The binder covers a mostly helical surface of a bacterial CBS domain-containing protein, where exposed hydrophobic side chains lie among charged and polar ones.

Target sequence: MKKVKDHLNEQRYWDIFTITETASLFDAAKLMHKNKIGALMISKGDVAKLSKSSIVGILTERDIVYALSAGPEAIGEKKVSDFMTKKLIFTCPDTSNDDAKKLMLENQIRHLPVFSDEHLVGIISMRDVFNS

Starting minibinder, 94 residues: GEEEEAEEIVERIMSGDEEFREAMEAVVEAGESGSREAIRRAIRLVVEQEDISDVLYVLLEGFYARRQGDPRAARVFRLIARLFRRRMEEERRQ

All structures and outcomes here come from computation, so they are plausible predictions that no measurement has confirmed.

At the start, binder helices 3 and 4 lay Ile39, Ile43, Leu56, Leu59 and Phe63 over the patch around target Val65 and Leu68, while the loop between these helices reaches target Arg62 and Arg110. Each step makes one or more substitutions in the parent, the best binder so far, and is compared with it.

## Step 1: Position 49

Changing glutamine 49 to aspartate is computed to be unfavorable. In the parent, this loop residue forms a backbone hydrogen bond with target Arg62. The variant has no reliable pose, so its contacts cannot explain why an acid fares worse near that arginine. The starting design remains the parent.

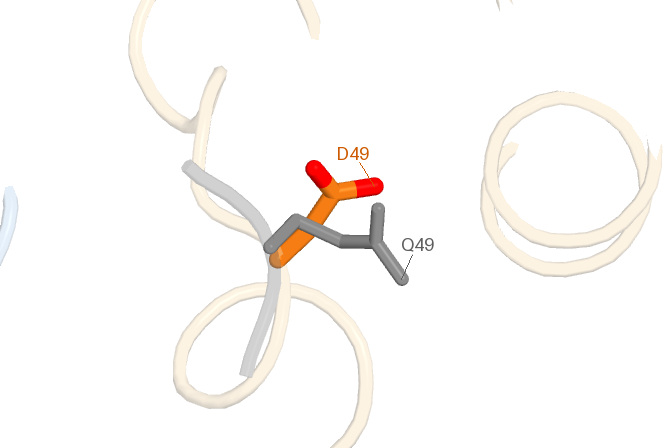
Glutamine 49 to aspartate, overlaid on the parent's pose, with the old side chain gray and the new one orange; target residues, blue in other close-ups, are too distant to appear. The close-ups each come from a single predicted structure, whose polar contacts are dashed; the description keeps to bonds found in a majority of the models.

## Step 2: Position 61

With glutamate 61 to glutamine, predicted affinity increases greatly. Neither side chain holds a steady target contact from this helix 4 position, so direct contacts do not explain the gain, though removing a negative charge may help the helix settle. Elsewhere, binder Val47 gains packing with target Val65 and binder Leu60 with target Leu68, while binder Arg36, Ile39 and Leu56 give up contacts with target Ala70, Leu68 and Ile64, respectively. Gln61 is carried forward.

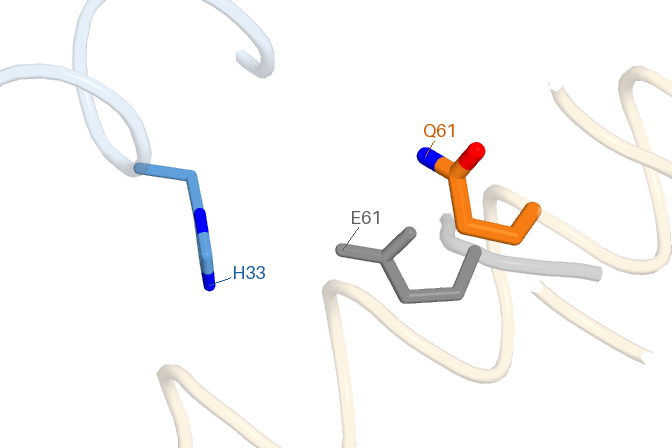
Binder glutamate 61 to glutamine, shown with target His33.

## Step 3: Positions 59 and 67

Combining leucine 59 to glutamate with arginine 67 to lysine is predicted to be highly damaging. The parent's Leu59 rests against target Leu68, whereas its Arg67 only grazes target Glu73. The variant cannot be placed with confidence. A charge on the hydrophobic patch is a plausible cause, but the substitutions are not separated, and neither is kept.

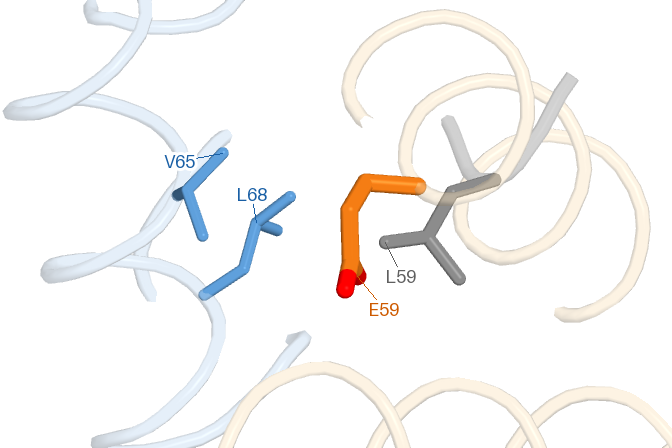
Leucine 59 to glutamate, with target Val65 and Leu68.

## Step 4: Position 60

Substituting leucine 60 to alanine is predicted to strengthen binding. The leucine contacts target Leu68, while the alanine sits against target Phe26 and Ile75. Binder Ile9 now packs against target His33, binder Asp54 hydrogen-bonds to the same histidine, and binder Leu56 trades target Val65 for Ile64. A smaller side chain may let helix 4 seat more closely. This variant becomes the parent.

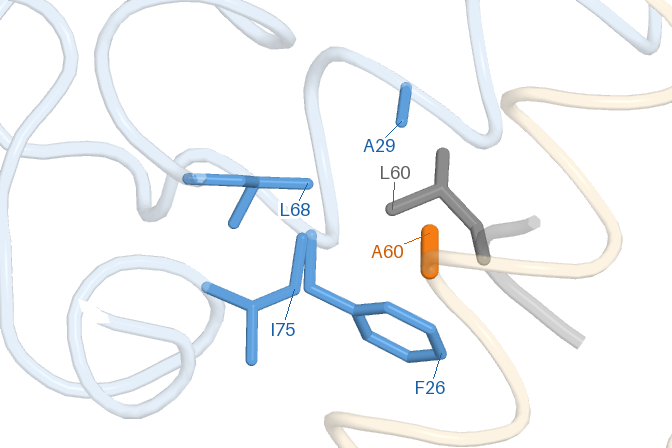
Leucine 60 to alanine, among target Phe26, Ala29, Leu68 and Ile75.

## Step 5: Positions 53 and 68

Predicted affinity decreases sharply with serine 53 to aspartate and glutamine 68 to arginine.

Binder Ser53 lightly touches target His33 and Glu61, and aspartate puts a negative charge close to that glutamate. Binder Gln68 skims target Gly76 and Glu77, while arginine hydrogen-bonds to the Gly76 backbone. Binder Val47 also loses target Val65. Repulsion may outweigh the added bond, although neither substitution is tested alone. The parent stays.

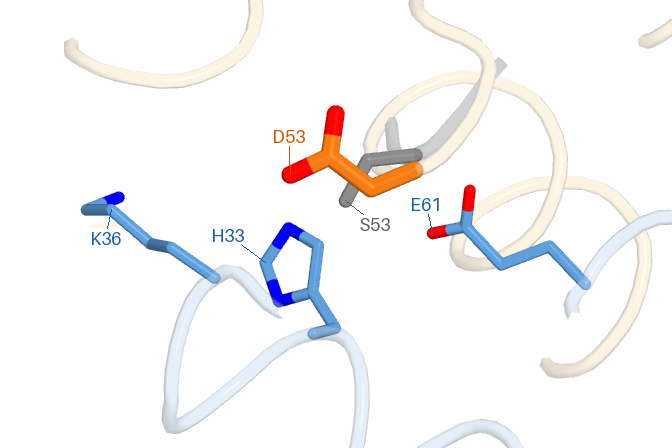
Serine 53 to aspartate, with target His33, Lys36 and Glu61.

## Step 6: Positions 47 and 63

Valine 47 to arginine, together with phenylalanine 63 to leucine, is predicted to be advantageous. Binder Arg47 preserves the packing against target Val65, as its long aliphatic stem allows, and adds a backbone hydrogen bond to target Arg62. Binder Leu63 keeps target Leu68 but lacks the phenylalanine's reach to Pro72 and Ile75.

Binder Glu50 also gains a backbone hydrogen bond to target Arg62, binder Leu56 regains target Val65, and binder Ala60 loses target Phe26. Better seating of the loop may contribute, but the credit belongs to the pair. Both substitutions are carried forward.

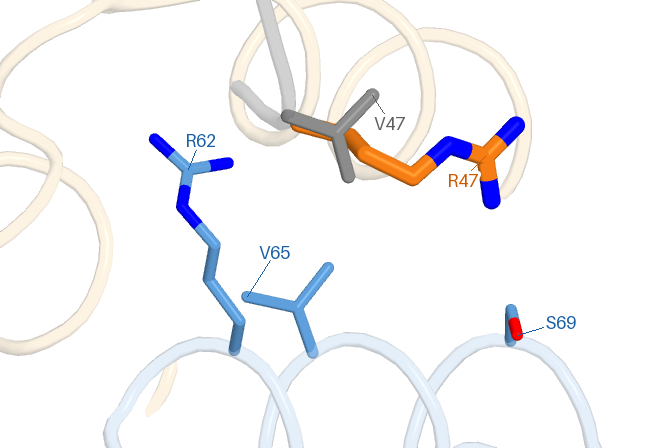
Valine 47 to arginine, with target Arg62, Val65 and Ser69.

## Step 7: Positions 56 and 57

Leucine 56 to histidine plus tyrosine 57 to histidine is computed to be strongly unfavorable. In the parent, Leu56 lies against target Glu61, Ile64 and Val65, and binder Tyr57 against target Lys30 and His33. No dependable pose emerges for the variant, which is dropped. Polar imidazole rings may be poor replacements for this packing.

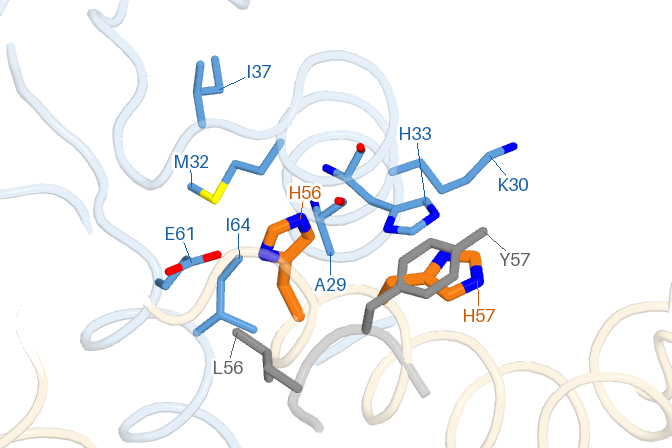
Leucine 56 and tyrosine 57 each changed to histidine, with target residues including Lys30, His33, Glu61 and Ile64.

## Step 8: Positions 9 and 56

Isoleucine 9 to histidine with leucine 56 to valine is predicted to weaken binding greatly. These alter both the helix 1 contact with target His33 and the helix 4 contact with target Glu61, Ile64 and Val65. Valine is shorter than leucine and less suited to a helix, but the variant's placement is uncertain and either substitution could be responsible. Neither is retained.

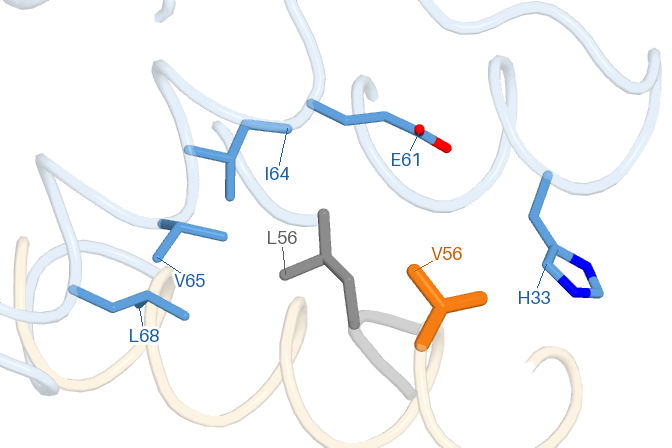
Leucine 56 to valine, overlaid on the parent's pose, with target His33, Glu61, Ile64, Val65 and Leu68.

## Step 9: Positions 9 and 54

With isoleucine 9 to glutamine and aspartate 54 to methionine, predicted affinity decreases steeply. Both parent residues engage target His33, the isoleucine by packing and the aspartate by a hydrogen bond. The variant lacks a trustworthy pose, perhaps because its hold on that histidine is disrupted. The parent is unchanged.

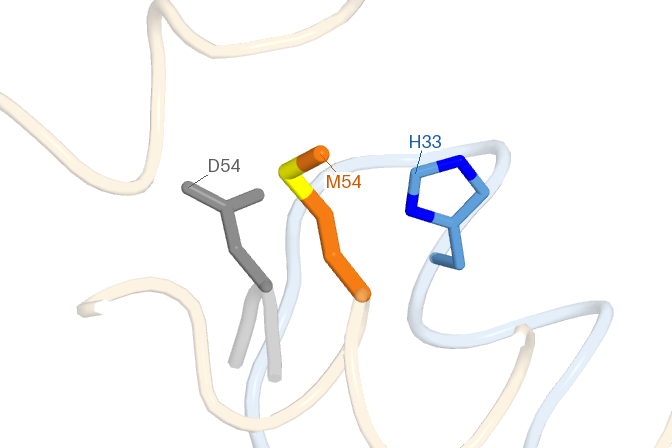
Aspartate 54 to methionine, beside target His33.

## Step 10: Position 50

Changing glutamate 50 to alanine is predicted to be very damaging. The parent's Glu50 makes a backbone hydrogen bond to target Arg62, which alanine could in principle preserve, yet no reliable complex is modelled. That contact alone does not explain the loss. The acid may shape the loop or complement the target's nearby arginines, and it stays in the parent.

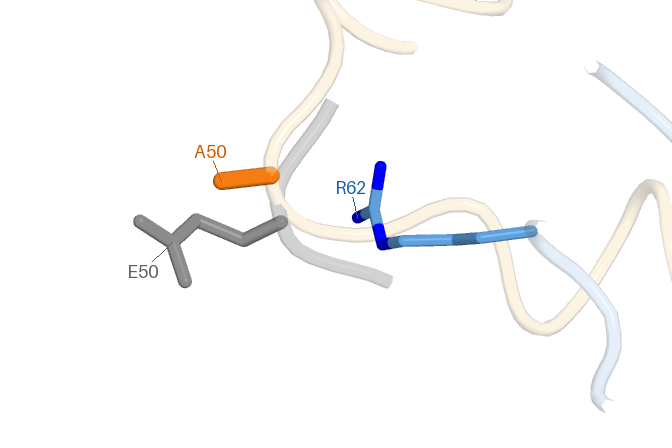
Glutamate 50 to alanine, overlaid on the parent's pose, with target Arg62.

## Step 11: Positions 9 and 53

Pairing isoleucine 9 to alanine with serine 53 to histidine is computed to be highly unfavorable. In the parent, Ile9 touches target His33, and binder Ser53 hydrogen-bonds to target Glu61. Alanine may be too short and histidine too bulky for these roles, but the variant has no well-defined pose to confirm either idea. Both substitutions are discarded.

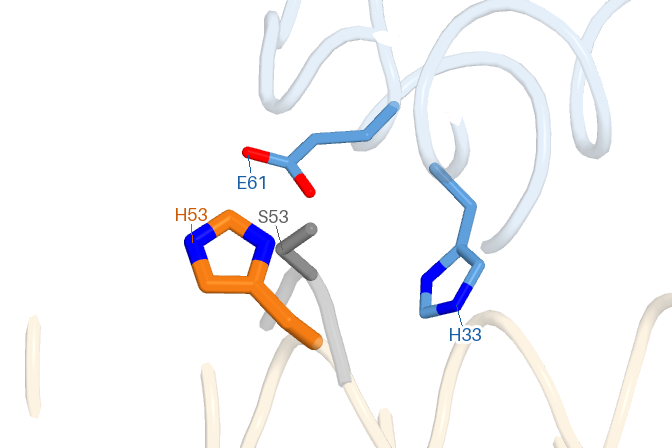
Serine 53 to histidine, with target His33 and Glu61.

## Step 12: Position 56

Leucine 56 to histidine, this time alone, is predicted to weaken binding severely. The histidine still contacts target Glu61 and Ile64, but leaves Val65 and reaches Ala29 and Met32. Binder Arg47 loses target Arg62 and Val65, and binder Ser53 loses its bond to target Glu61. New packing of binder Ile43 against target Val65 and binder Leu63 against target Pro72 apparently does not compensate.

This substitution could therefore suffice to explain step 7. The site seems to suit leucine's shape and hydrophobicity, and the parent keeps it.

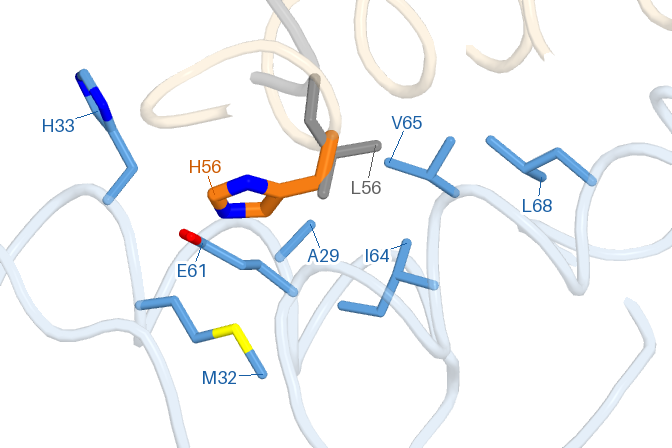
Leucine 56 to histidine, with target residues including Ala29, Met32, Glu61, Ile64 and Val65.

## Step 13: Position 12

Arginine 12 to proline is predicted to be severely damaging. Binder Arg12 only brushes target His33, yet the variant cannot be positioned reliably. Proline lacks the backbone NH that a helix uses, so it probably distorts helix 1, which also carries Ile9. The substitution is not kept.

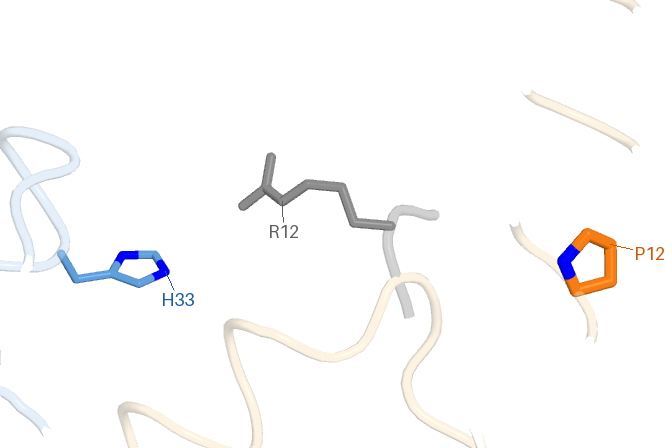
Arginine 12 to proline, overlaid on the parent's pose, with target His33.

## Step 14: Position 64

Tyrosine 64 to asparagine is predicted to be tolerated, with little net change. The tyrosine spans target Phe26, Ile75 and Gly76, while asparagine retains only Phe26. Gains elsewhere may offset this: binder Asp51 forms a salt bridge with target Arg127, and binder Ala60 and Leu63 reach target Phe26 and Pro72, respectively. The parent retains tyrosine.

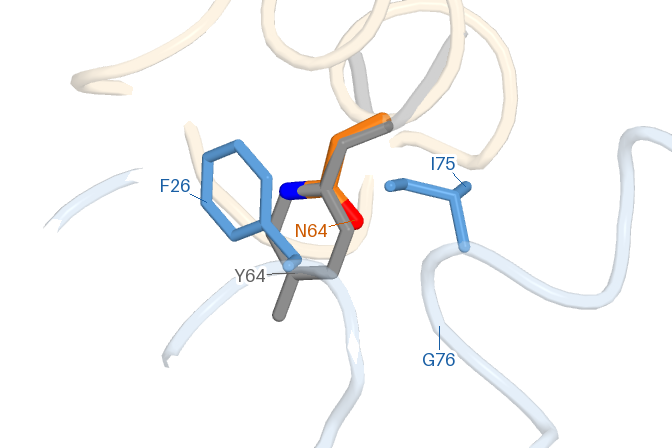
Tyrosine 64 to asparagine, with target Phe26, Ile75 and Gly76.

## Step 15: Position 68

Glutamine 68 to serine leaves predicted affinity about the same. The glutamine makes only glancing contact with target Gly76 and Glu77, and serine has no persistent partner, suggesting that this edge position contributes little. The parent stands.

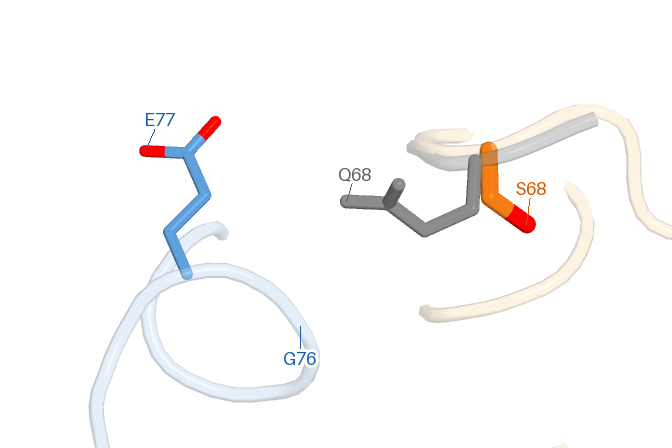
Glutamine 68 to serine, with target Gly76 and Glu77.

## Step 16: Positions 12 and 60

Arginine 12 to histidine combined with alanine 60 to tryptophan is computed to be very unfavorable. Binder His12 loses the arginine's slight touch on target His33. Where binder Ala60 meets only target Ile75, tryptophan also reaches Leu25, Phe26, Ala29, Ile64 and Leu68. Binder Glu5 gains a hydrogen bond to target His33, and binder Glu50 and Asp51 form salt bridges with target Arg110 and Arg127.

However, binder Glu50 and Ile52 let go of target Arg62, and binder Ser53 of target Glu61. The large ring may lever the binder away from these residues, consistent with step 4, though His12 could share responsibility. Neither substitution is adopted.

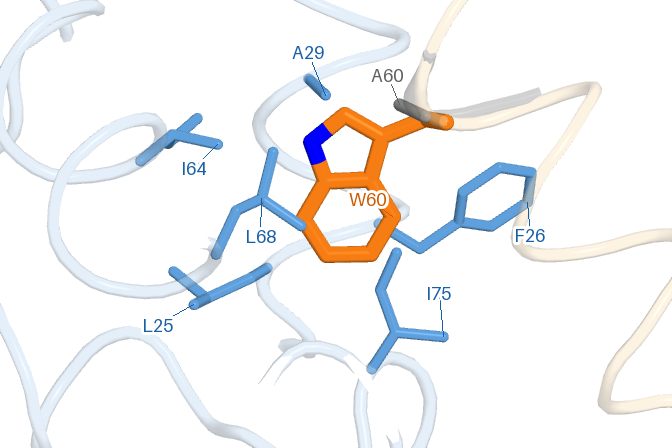
Alanine 60 to tryptophan, among target Leu25, Phe26, Ala29, Ile64, Leu68 and Ile75.

## Step 17: Position 9

With isoleucine 9 to serine, predicted affinity decreases greatly. The isoleucine lies against target His33, and the serine variant finds no convincing pose. This isolated substitution suggests a need for a sizeable aliphatic side chain, which also fits the paired substitutions to histidine, glutamine and alanine. Ile9 stays.

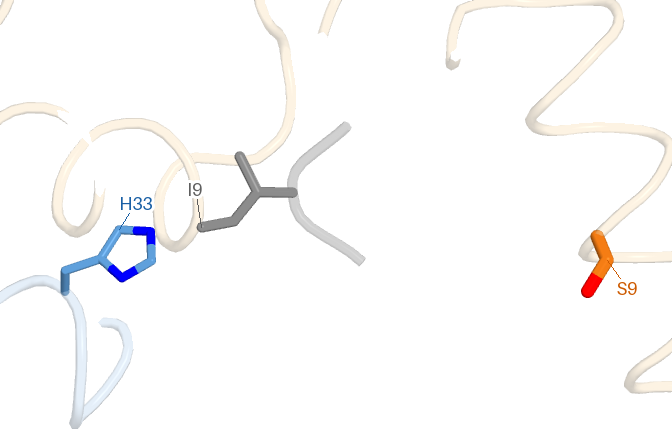
Isoleucine 9 to serine, overlaid on the parent's pose, with target His33.

## The resulting design

The best design is the step 6 variant, whose predicted binding is far stronger than that of the start. It carries valine 47 to arginine, leucine 60 to alanine, glutamate 61 to glutamine and phenylalanine 63 to leucine.

Final sequence: GEEEEAEEIVERIMSGDEEFREAMEAVVEAGESGSREAIRRAIRLVREQEDISDVLYVLAQGLYARRQGDPRAARVFRLIARLFRRRMEEERRQ

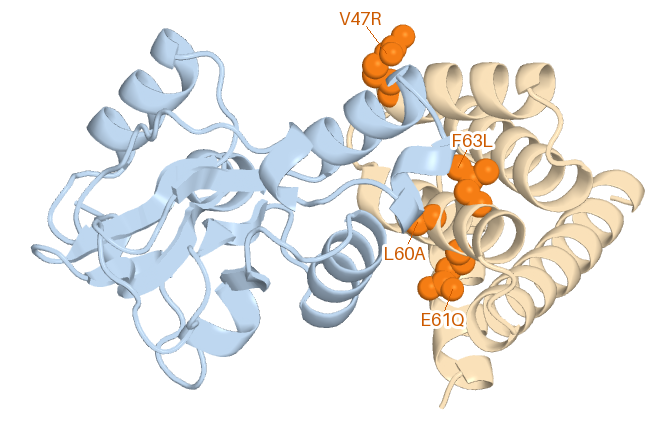
The final complex, with the target pale blue, the binder pale orange and side chains that differ from the start as orange spheres.

## What the target wants

On binder helix 4, the predictions favor leucine at 56 against target Ile64 and Val65, a small residue at 60, and neutral glutamine at 61, which meets target Phe26 in the final model. On helix 1, they favor isoleucine at 9 against target His33. The binder loop does best with Gln49 and Glu50, which make backbone hydrogen bonds to target Arg62.

Paired substitutions give less direct support for binder Arg47, hydrophobic residues at 59 and 63, a small hydrogen-bonding serine at 53, and Asp54 and Tyr57 beside target His33. Binder positions 64 and 68 accept smaller polar residues.

The predictions argue against proline in helix 1, histidine at binder 56 and acids at 49 or 61, and probably also against acids at 53 or 59 and bulk at 60, even when that bulk touches more of the target.